The target is an Ig domain-containing protein from Streptomyces erythrochromogenes, possibly a single domain of it.

Target sequence: MFATDVAYSPSGASYVLRSGGPLGTNTASVYDTAGVKLADVALPAQSQGETVTYADCANLLVGSENDTQIWRVPLPPEATPGCGSSPTPTPTPTLTPGDLRLADPGPQTCKFNQPCTVQLTTTGGKPPVRYAATGLPWGLTLDSASGRITGRPWGSGTVRITATATDSTGATAGAAFPLTLTWF

Starting minibinder sequence: DIIERVIFELREIMKGLSSEERYIFEEVVSETKKMSAYKARLLLINFIDMLEDNNGIDLSEYKNRLRQ

Co-folded model of the target and the binder:
Amino acid sequence: MFATDVAYSPSGASYVLRSGGPLGTNTASVYDTAGVKLADVALPAQSQGETVTYADCANLLVGSENDTQIWRVPLPPEATPGCGSSPTPTPTPTLTPGDLRLADPGPQTCKFNQPCTVQLTTTGGKPPVRYAATGLPWGLTLDSASGRITGRPWGSGTVRITATATDSTGATAGAAFPLTLTWF
Amino acid sequence: DIIERVIFELREIMKGLSSEERYIFEEVVSETKKMSAYKARLLLINFIDMLEDNNGIDLSEYKNRLRQ
């Protein structure tokens, strides 16, 4: 187990260690001040999840340096010593990932049998994001991991490309845009 | 007419190629009827370049005849 962060509870009666590693243990372990483990808490999947602290006596905040997402994770009662007599805390705002959004690339133009590139981009959502598209002319391919459409297209006229992005939770976002192919 | 002869000979070659390429060939042929002979030759050369790239074949004889 590799601990990536530690924090003491607001009551001072416990502390939490965050673990991570290739074995998929992505957990927070809570101990009393004598070092006795009180609970293990499974954490949401995060890209390089590294941080832990207390939001309040009964909730953790967990995050990553490479990610704007911070999750609030409730603790079981056995992991909250010294908290039962505290005043009701004012709720701290819980940060969640922004809604997944696929940017509209706008009208695109490419020439017959010449290099053509369209980059699909997203904001929000929980990585990884995968991409799909329909209506691509022959000669163009989409890299589902990067969202890059490349190749030398065949045909002429204007087609409607419909793109979708899906994040790691299954949330989806879509955009549609025209692609005009000219012979010269 | 050079353009018509090249189109006729290409149509036999197209029988051995993909259905996508045959579809695009007929669109190209249709477009050549709407443009000058000079532009039609350039479009056919571009189409032949596509065929060579996609199939690993040498059609330079046809491109040379179109460039005369």

All structures here are computed, and every change in binding reflects a prediction of the interface rather than a measurement.

What does arginine in place of the binder's Met50 do? It is predicted to be damaging. From the third helix, methionine lies against the target's Phe112, Asn113 and Trp154, whereas the arginine variant has no reliable modelled pose. A charged tip may sit poorly between two aromatic rings.

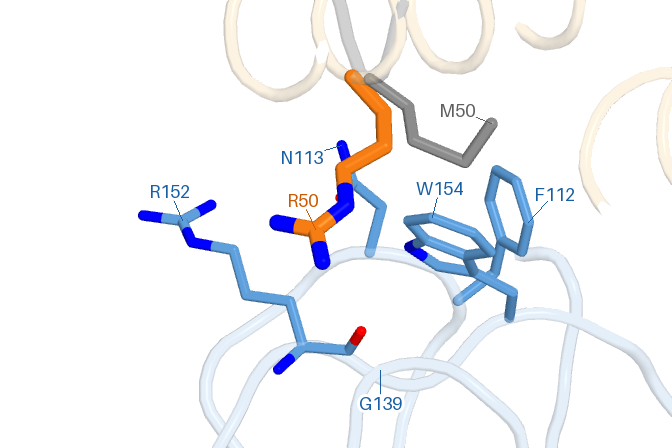
Arginine replacing Met50 near Phe112, Asn113 and Trp154, with the old side chain gray, the new one orange and target residues blue. The close-ups each come from a single predicted structure, whose polar contacts are dashed; a bond that most other predictions lack is treated as absent in the text.

How does aspartate fare in place of the binder's Asn46? Predicted affinity falls. Asparagine, also on the third helix, rests against the target's Phe112, and with aspartate the binder's placement becomes uncertain. The two are nearly the same shape, so the added charge or the loss of a hydrogen bond donor may be responsible.

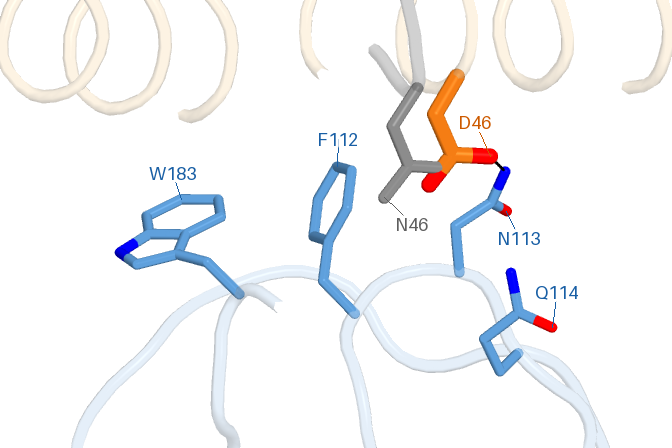
Aspartate replacing Asn46, with the target's Phe112, Asn113, Gln114 and Trp183.

What about leucine in place of both Glu20 and Glu31 on the binder's second helix? The variant ranks worse. These glutamates touch the target's Trp138 and Trp183, respectively. Leucine might seem a natural partner for tryptophan, yet no convincing complex emerges, and this step cannot tell us which replacement is to blame.

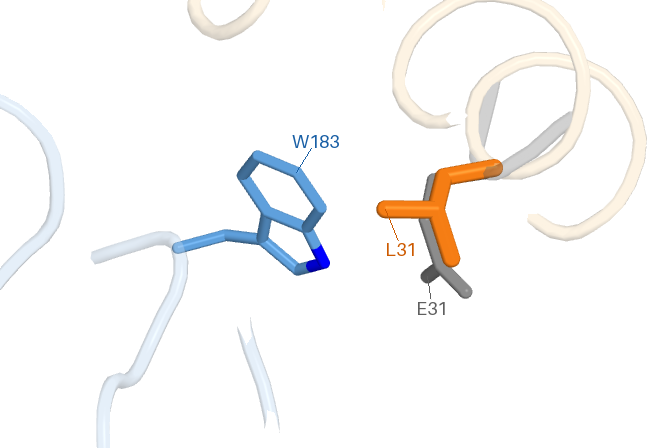
Leucine replacing Glu31 beside the target's Trp183, overlaid on the earlier pose.

What happens with asparagine in place of Phe47 on the binder's third helix? This is predicted to diminish binding. The phenylalanine only grazes the target's Phe112, but without it the binder finds no dependable position. Perhaps the ring supports the binder's own helices, a job a small polar side chain would do poorly.

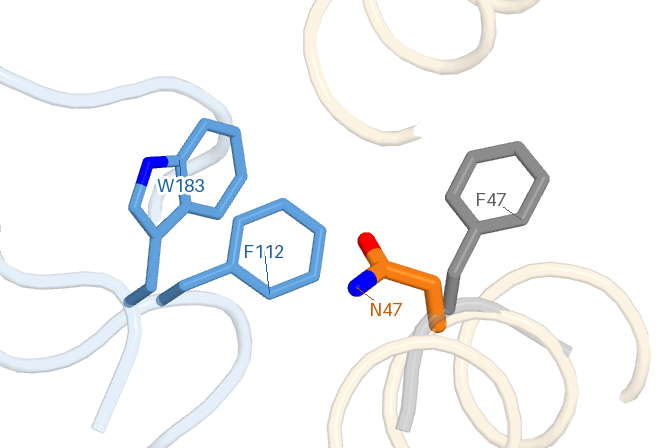
Asparagine replacing Phe47 near the target's Phe112 and Trp183, overlaid on the earlier pose.

What if the binder has phenylalanine in place of Met35 and tyrosine in place of Leu43? Together they are predicted to be damaging. Met35, in a loop, meets the target's Phe184, while Leu43, on the third helix, meets both Trp183 and Phe184. The variant's docking is uncertain. Two new rings may crowd this corner, though their separate effects are unknown.

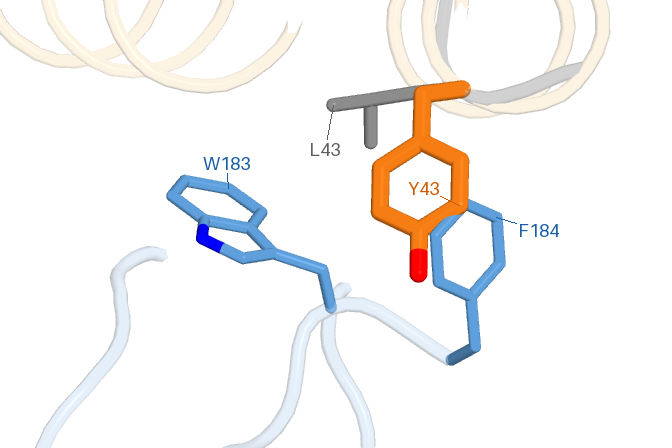
Tyrosine replacing Leu43 near the target's Trp183 and Phe184, overlaid on the earlier pose.

How does the binder respond to glutamine in place of Glu20? Predicted affinity rises, and this variant becomes the working design. Both side chains lean on the target's Trp138, so no new partner explains the gain. Glutamine keeps the length and drops the charge, which plausibly makes it easier to shelter against a ring.

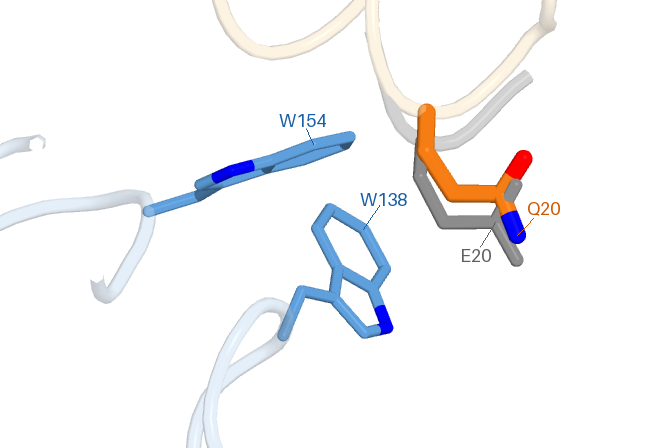
Glutamine replacing Glu20, with the target's Trp138 and Trp154.

What comes of proline in place of Ser19 and glutamine in place of Glu27, both on the binder's second helix? The pair is predicted to boost binding greatly, and both join the working design. Position 19 has no lasting contact with the target before or after, and position 27 stays against the target's Trp183. Proline may steady the start of the helix, and a neutral amide may suit the tryptophan, but neither can be credited alone.

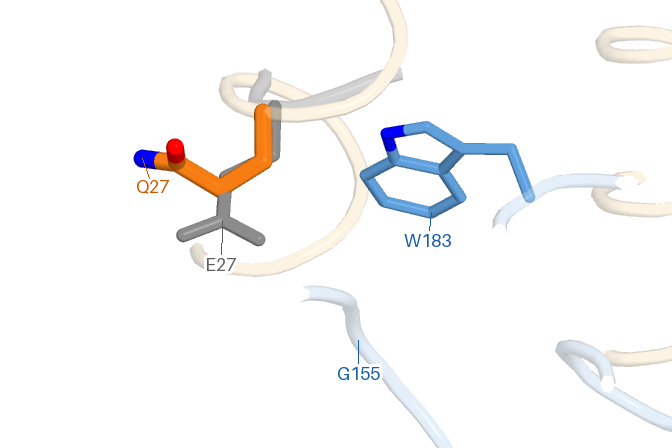
Glutamine replacing Glu27, with the target's Gly155 and Trp183.

What is the effect of phenylalanine in place of the binder's Met50? It is predicted to be tolerated, ranking about the same, so methionine stays. The ring keeps the same target partners: Phe112, Asn113 and Trp154. Elsewhere, the binder's Ile24 reaches Trp183, and its Asp53 gains a hydrogen bond to Asn113 and a salt bridge with Arg152. However, the binder's Lys39 leaves Phe184, and its Asn46 loses hold of Phe112, including a hydrogen bond to that residue's backbone. These gains and losses may cancel.

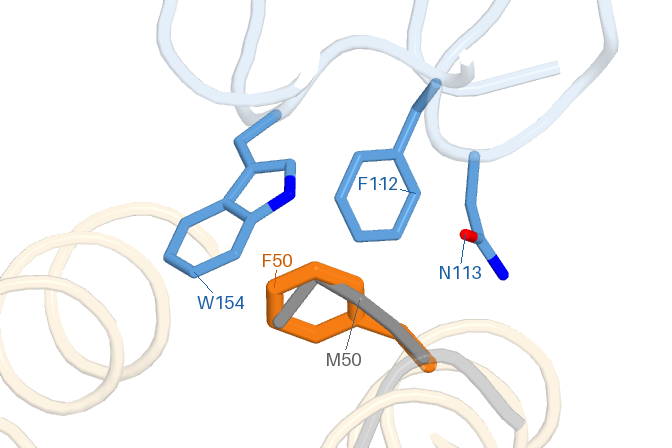
Phenylalanine replacing Met50, with the target's Phe112, Asn113 and Trp154.

And leucine in place of Met35 in the binder's loop? This is predicted to be advantageous, and the working design takes it on. Leucine sits against the target's Phe184, just as methionine does. Being similarly hydrophobic but less flexible, it may give up less freedom when it settles on the ring.

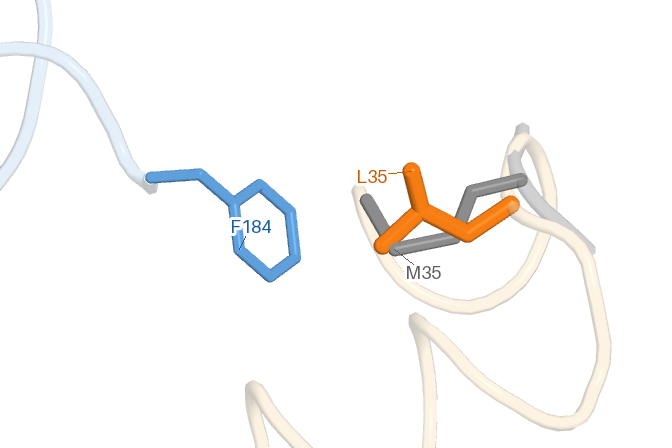
Leucine replacing Met35 beside the target's Phe184.

Where does methionine in place of the binder's Gln27 lead? The variant ranks worse than the working design. Methionine keeps the contact with the target's Trp183 and also reaches Gly155 and Ser156, so touching more residues is no guarantee of improvement. This partly polar spot may be better served by an amide.

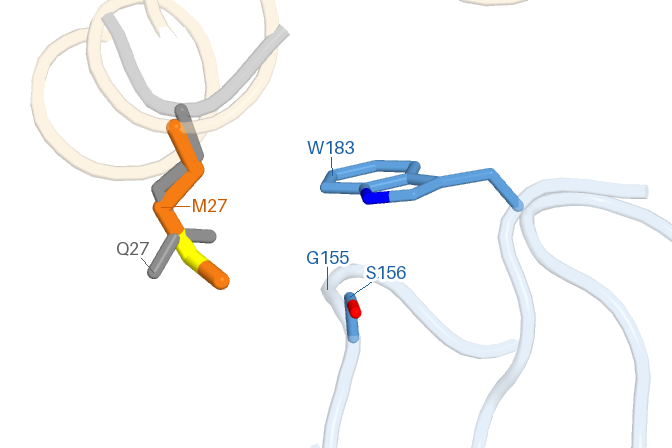
Methionine replacing Gln27, with the target's Gly155, Ser156 and Trp183.

What does asparagine in place of the binder's Gln20 change? Predicted affinity falls. In the working design, glutamine now touches the target's Trp154 as well as Trp138, and asparagine touches both too. It offers the same amide on a chain one carbon shorter, so it may fit the rings less snugly.

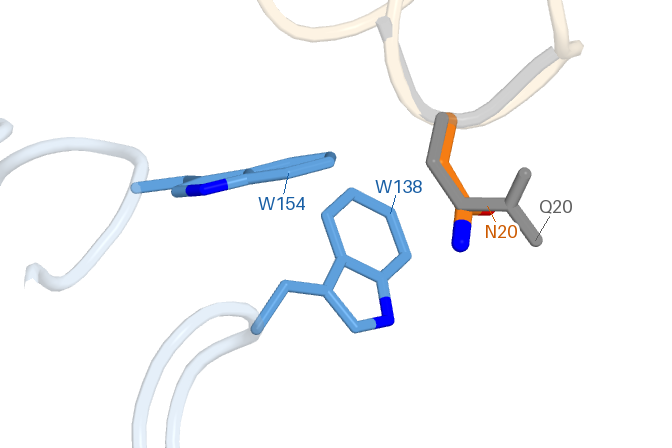
Asparagine replacing Gln20, with the target's Trp138 and Trp154.

How does arginine do in place of Glu21 on the binder's second helix? It is predicted to diminish binding sharply. Either residue contacts the target's Trp154, but in the variant the binder's Leu43 parts from the target's Phe112. The reversed charge or extra bulk may shift the binder, although the contacts alone do not account for so large a drop.

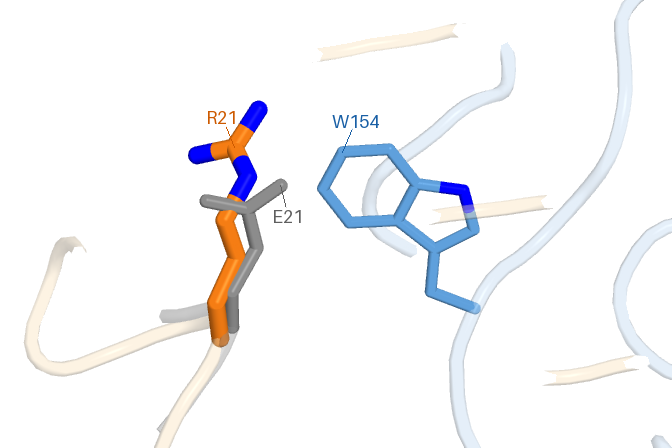
Arginine replacing Glu21 beside the target's Trp154.

What follows from lysine in place of the binder's Gln27, with threonine in place of Asn54 on its third helix? The variant ranks far worse. Position 27 still meets the target's Trp183, and position 54 still meets Trp154. Yet the binder's Tyr23 and Ile24 both lose Trp138, and its Leu43 loses Phe112, suggesting a looser fit across the interface.

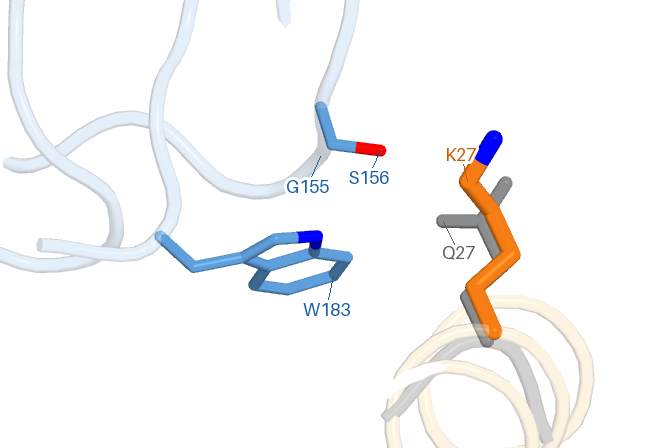
Lysine replacing Gln27 in the double variant, with the target's Gly155, Ser156 and Trp183.

What does lysine in place of Gln27 do by itself? Again, predicted affinity falls steeply. Lysine stays on the target's Trp183, while the binder's Glu21 loses Trp154 and its Leu43 loses Phe112. Lysine alone is thus enough for a large loss, perhaps because a positive charge is unwelcome here. The effect of threonine at position 54 remains unknown.

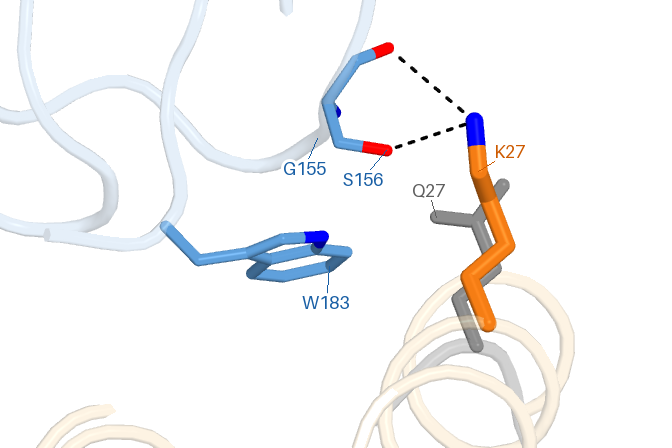
Lysine replacing Gln27 on its own, with the target's Gly155, Ser156 and Trp183.

How does the binder fare with phenylalanine in place of Val28 and leucine in place of Asn46? The combination is predicted to be highly damaging, and it leaves no trustworthy pose. Val28, on the second helix, nestles against the target's Trp183. In the working design, Asn46 touches Phe112 and hydrogen bonds to its backbone and to Asn113. Leucine's side chain cannot form such bonds, and phenylalanine may be too large for valine's space. Either could explain the loss.

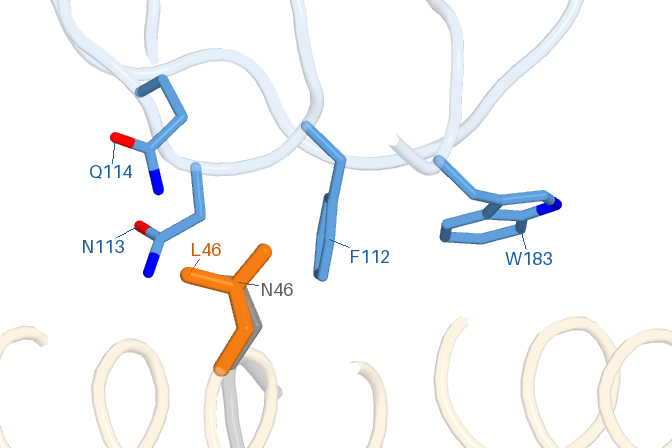
Leucine replacing Asn46 near the target's Phe112, Asn113, Gln114 and Trp183, overlaid on the earlier pose.

What about tryptophan in place of the binder's Phe47? It ranks much worse. Phenylalanine now sits against the target's Phe112, and tryptophan keeps that contact, so the contacts offer no explanation. With asparagine also ranking worse earlier, the position may need a hydrophobic side chain of about phenylalanine's size.

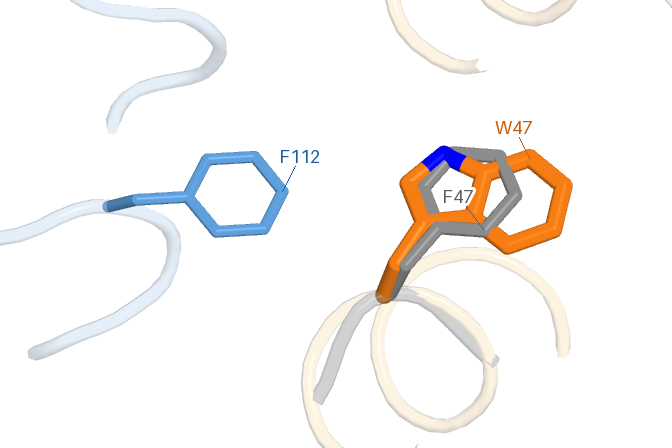
Tryptophan replacing Phe47 beside the target's Phe112, with the earlier binder overlaid on the new pose.

What happens with isoleucine in place of the binder's Glu31? Predicted affinity drops a long way. Glutamate lies along the target's Trp183, while the isoleucine variant cannot be placed with confidence. As in the earlier pair that put leucine here, a branched hydrophobic residue may be a poor substitute for a flexible chain with a water-friendly tip.

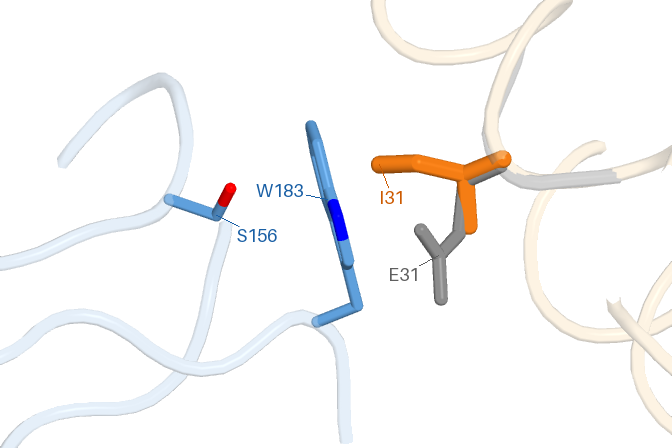
Isoleucine replacing Glu31 near the target's Ser156 and Trp183, overlaid on the earlier pose.

And isoleucine in place of the binder's Leu43? This is predicted to diminish binding substantially. Leucine bridges the target's Phe112, Trp183 and Phe184, but isoleucine retains only Phe184. The two have the same atoms, so shape is the likely cause: branching closer to the backbone seems to put the other rings out of reach.

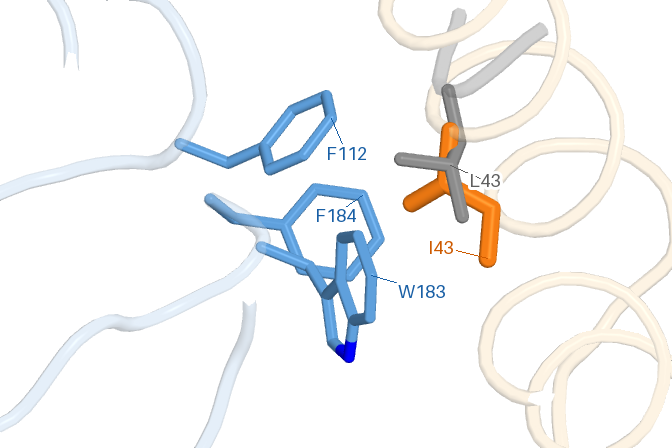
Isoleucine replacing Leu43, with the target's Phe112, Trp183 and Phe184.

The best design overall carries Pro19, Gln20, Gln27 and Leu35. It ranks far better than the starting binder, and its interface is predicted with confidence.

Final sequence: DIIERVIFELREIMKGLSPQERYIFEQVVSETKKLSAYKARLLLINFIDMLEDNNGIDLSEYKNRLRQ

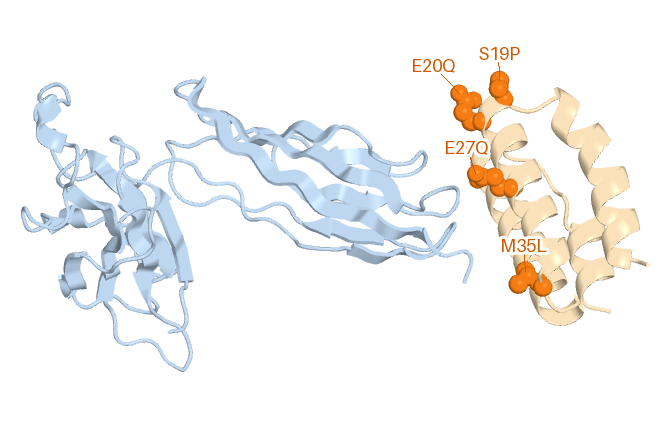
The final complex, with the target pale blue, the binder pale orange and side chains that differ from the start as orange spheres.

This target presents aromatic rings on its loops: Phe112, Trp138, Trp154, Trp183 and Phe184. The predictions favor meeting them with closely fitted hydrophobic side chains on the binder: leucine at 35 and 43, phenylalanine at 47, and methionine at 50, where phenylalanine does about as well. The binder's Tyr23, Ile24, Val28, Lys39 and Asn54 also cover these rings, though none is varied alone.

The predictions also favor keeping several binder positions polar. These are Asn46, which hydrogen bonds to the target's Phe112 and Asn113, and the glutamines at 20 and 27 and glutamates at 21 and 31, which all lie against tryptophans. Pro19 is worth retaining with Gln27, since their predicted benefit comes as a pair.

The modelled outcomes argue against positive charge at binder positions 21, 27 and 50, aspartate at 46, and a shorter amide at 20. They also discourage methionine at 27, isoleucine at 31 or 43, and asparagine or tryptophan at 47. Even on so aromatic a surface, they favor matching shape and polarity over simply adding hydrophobic bulk.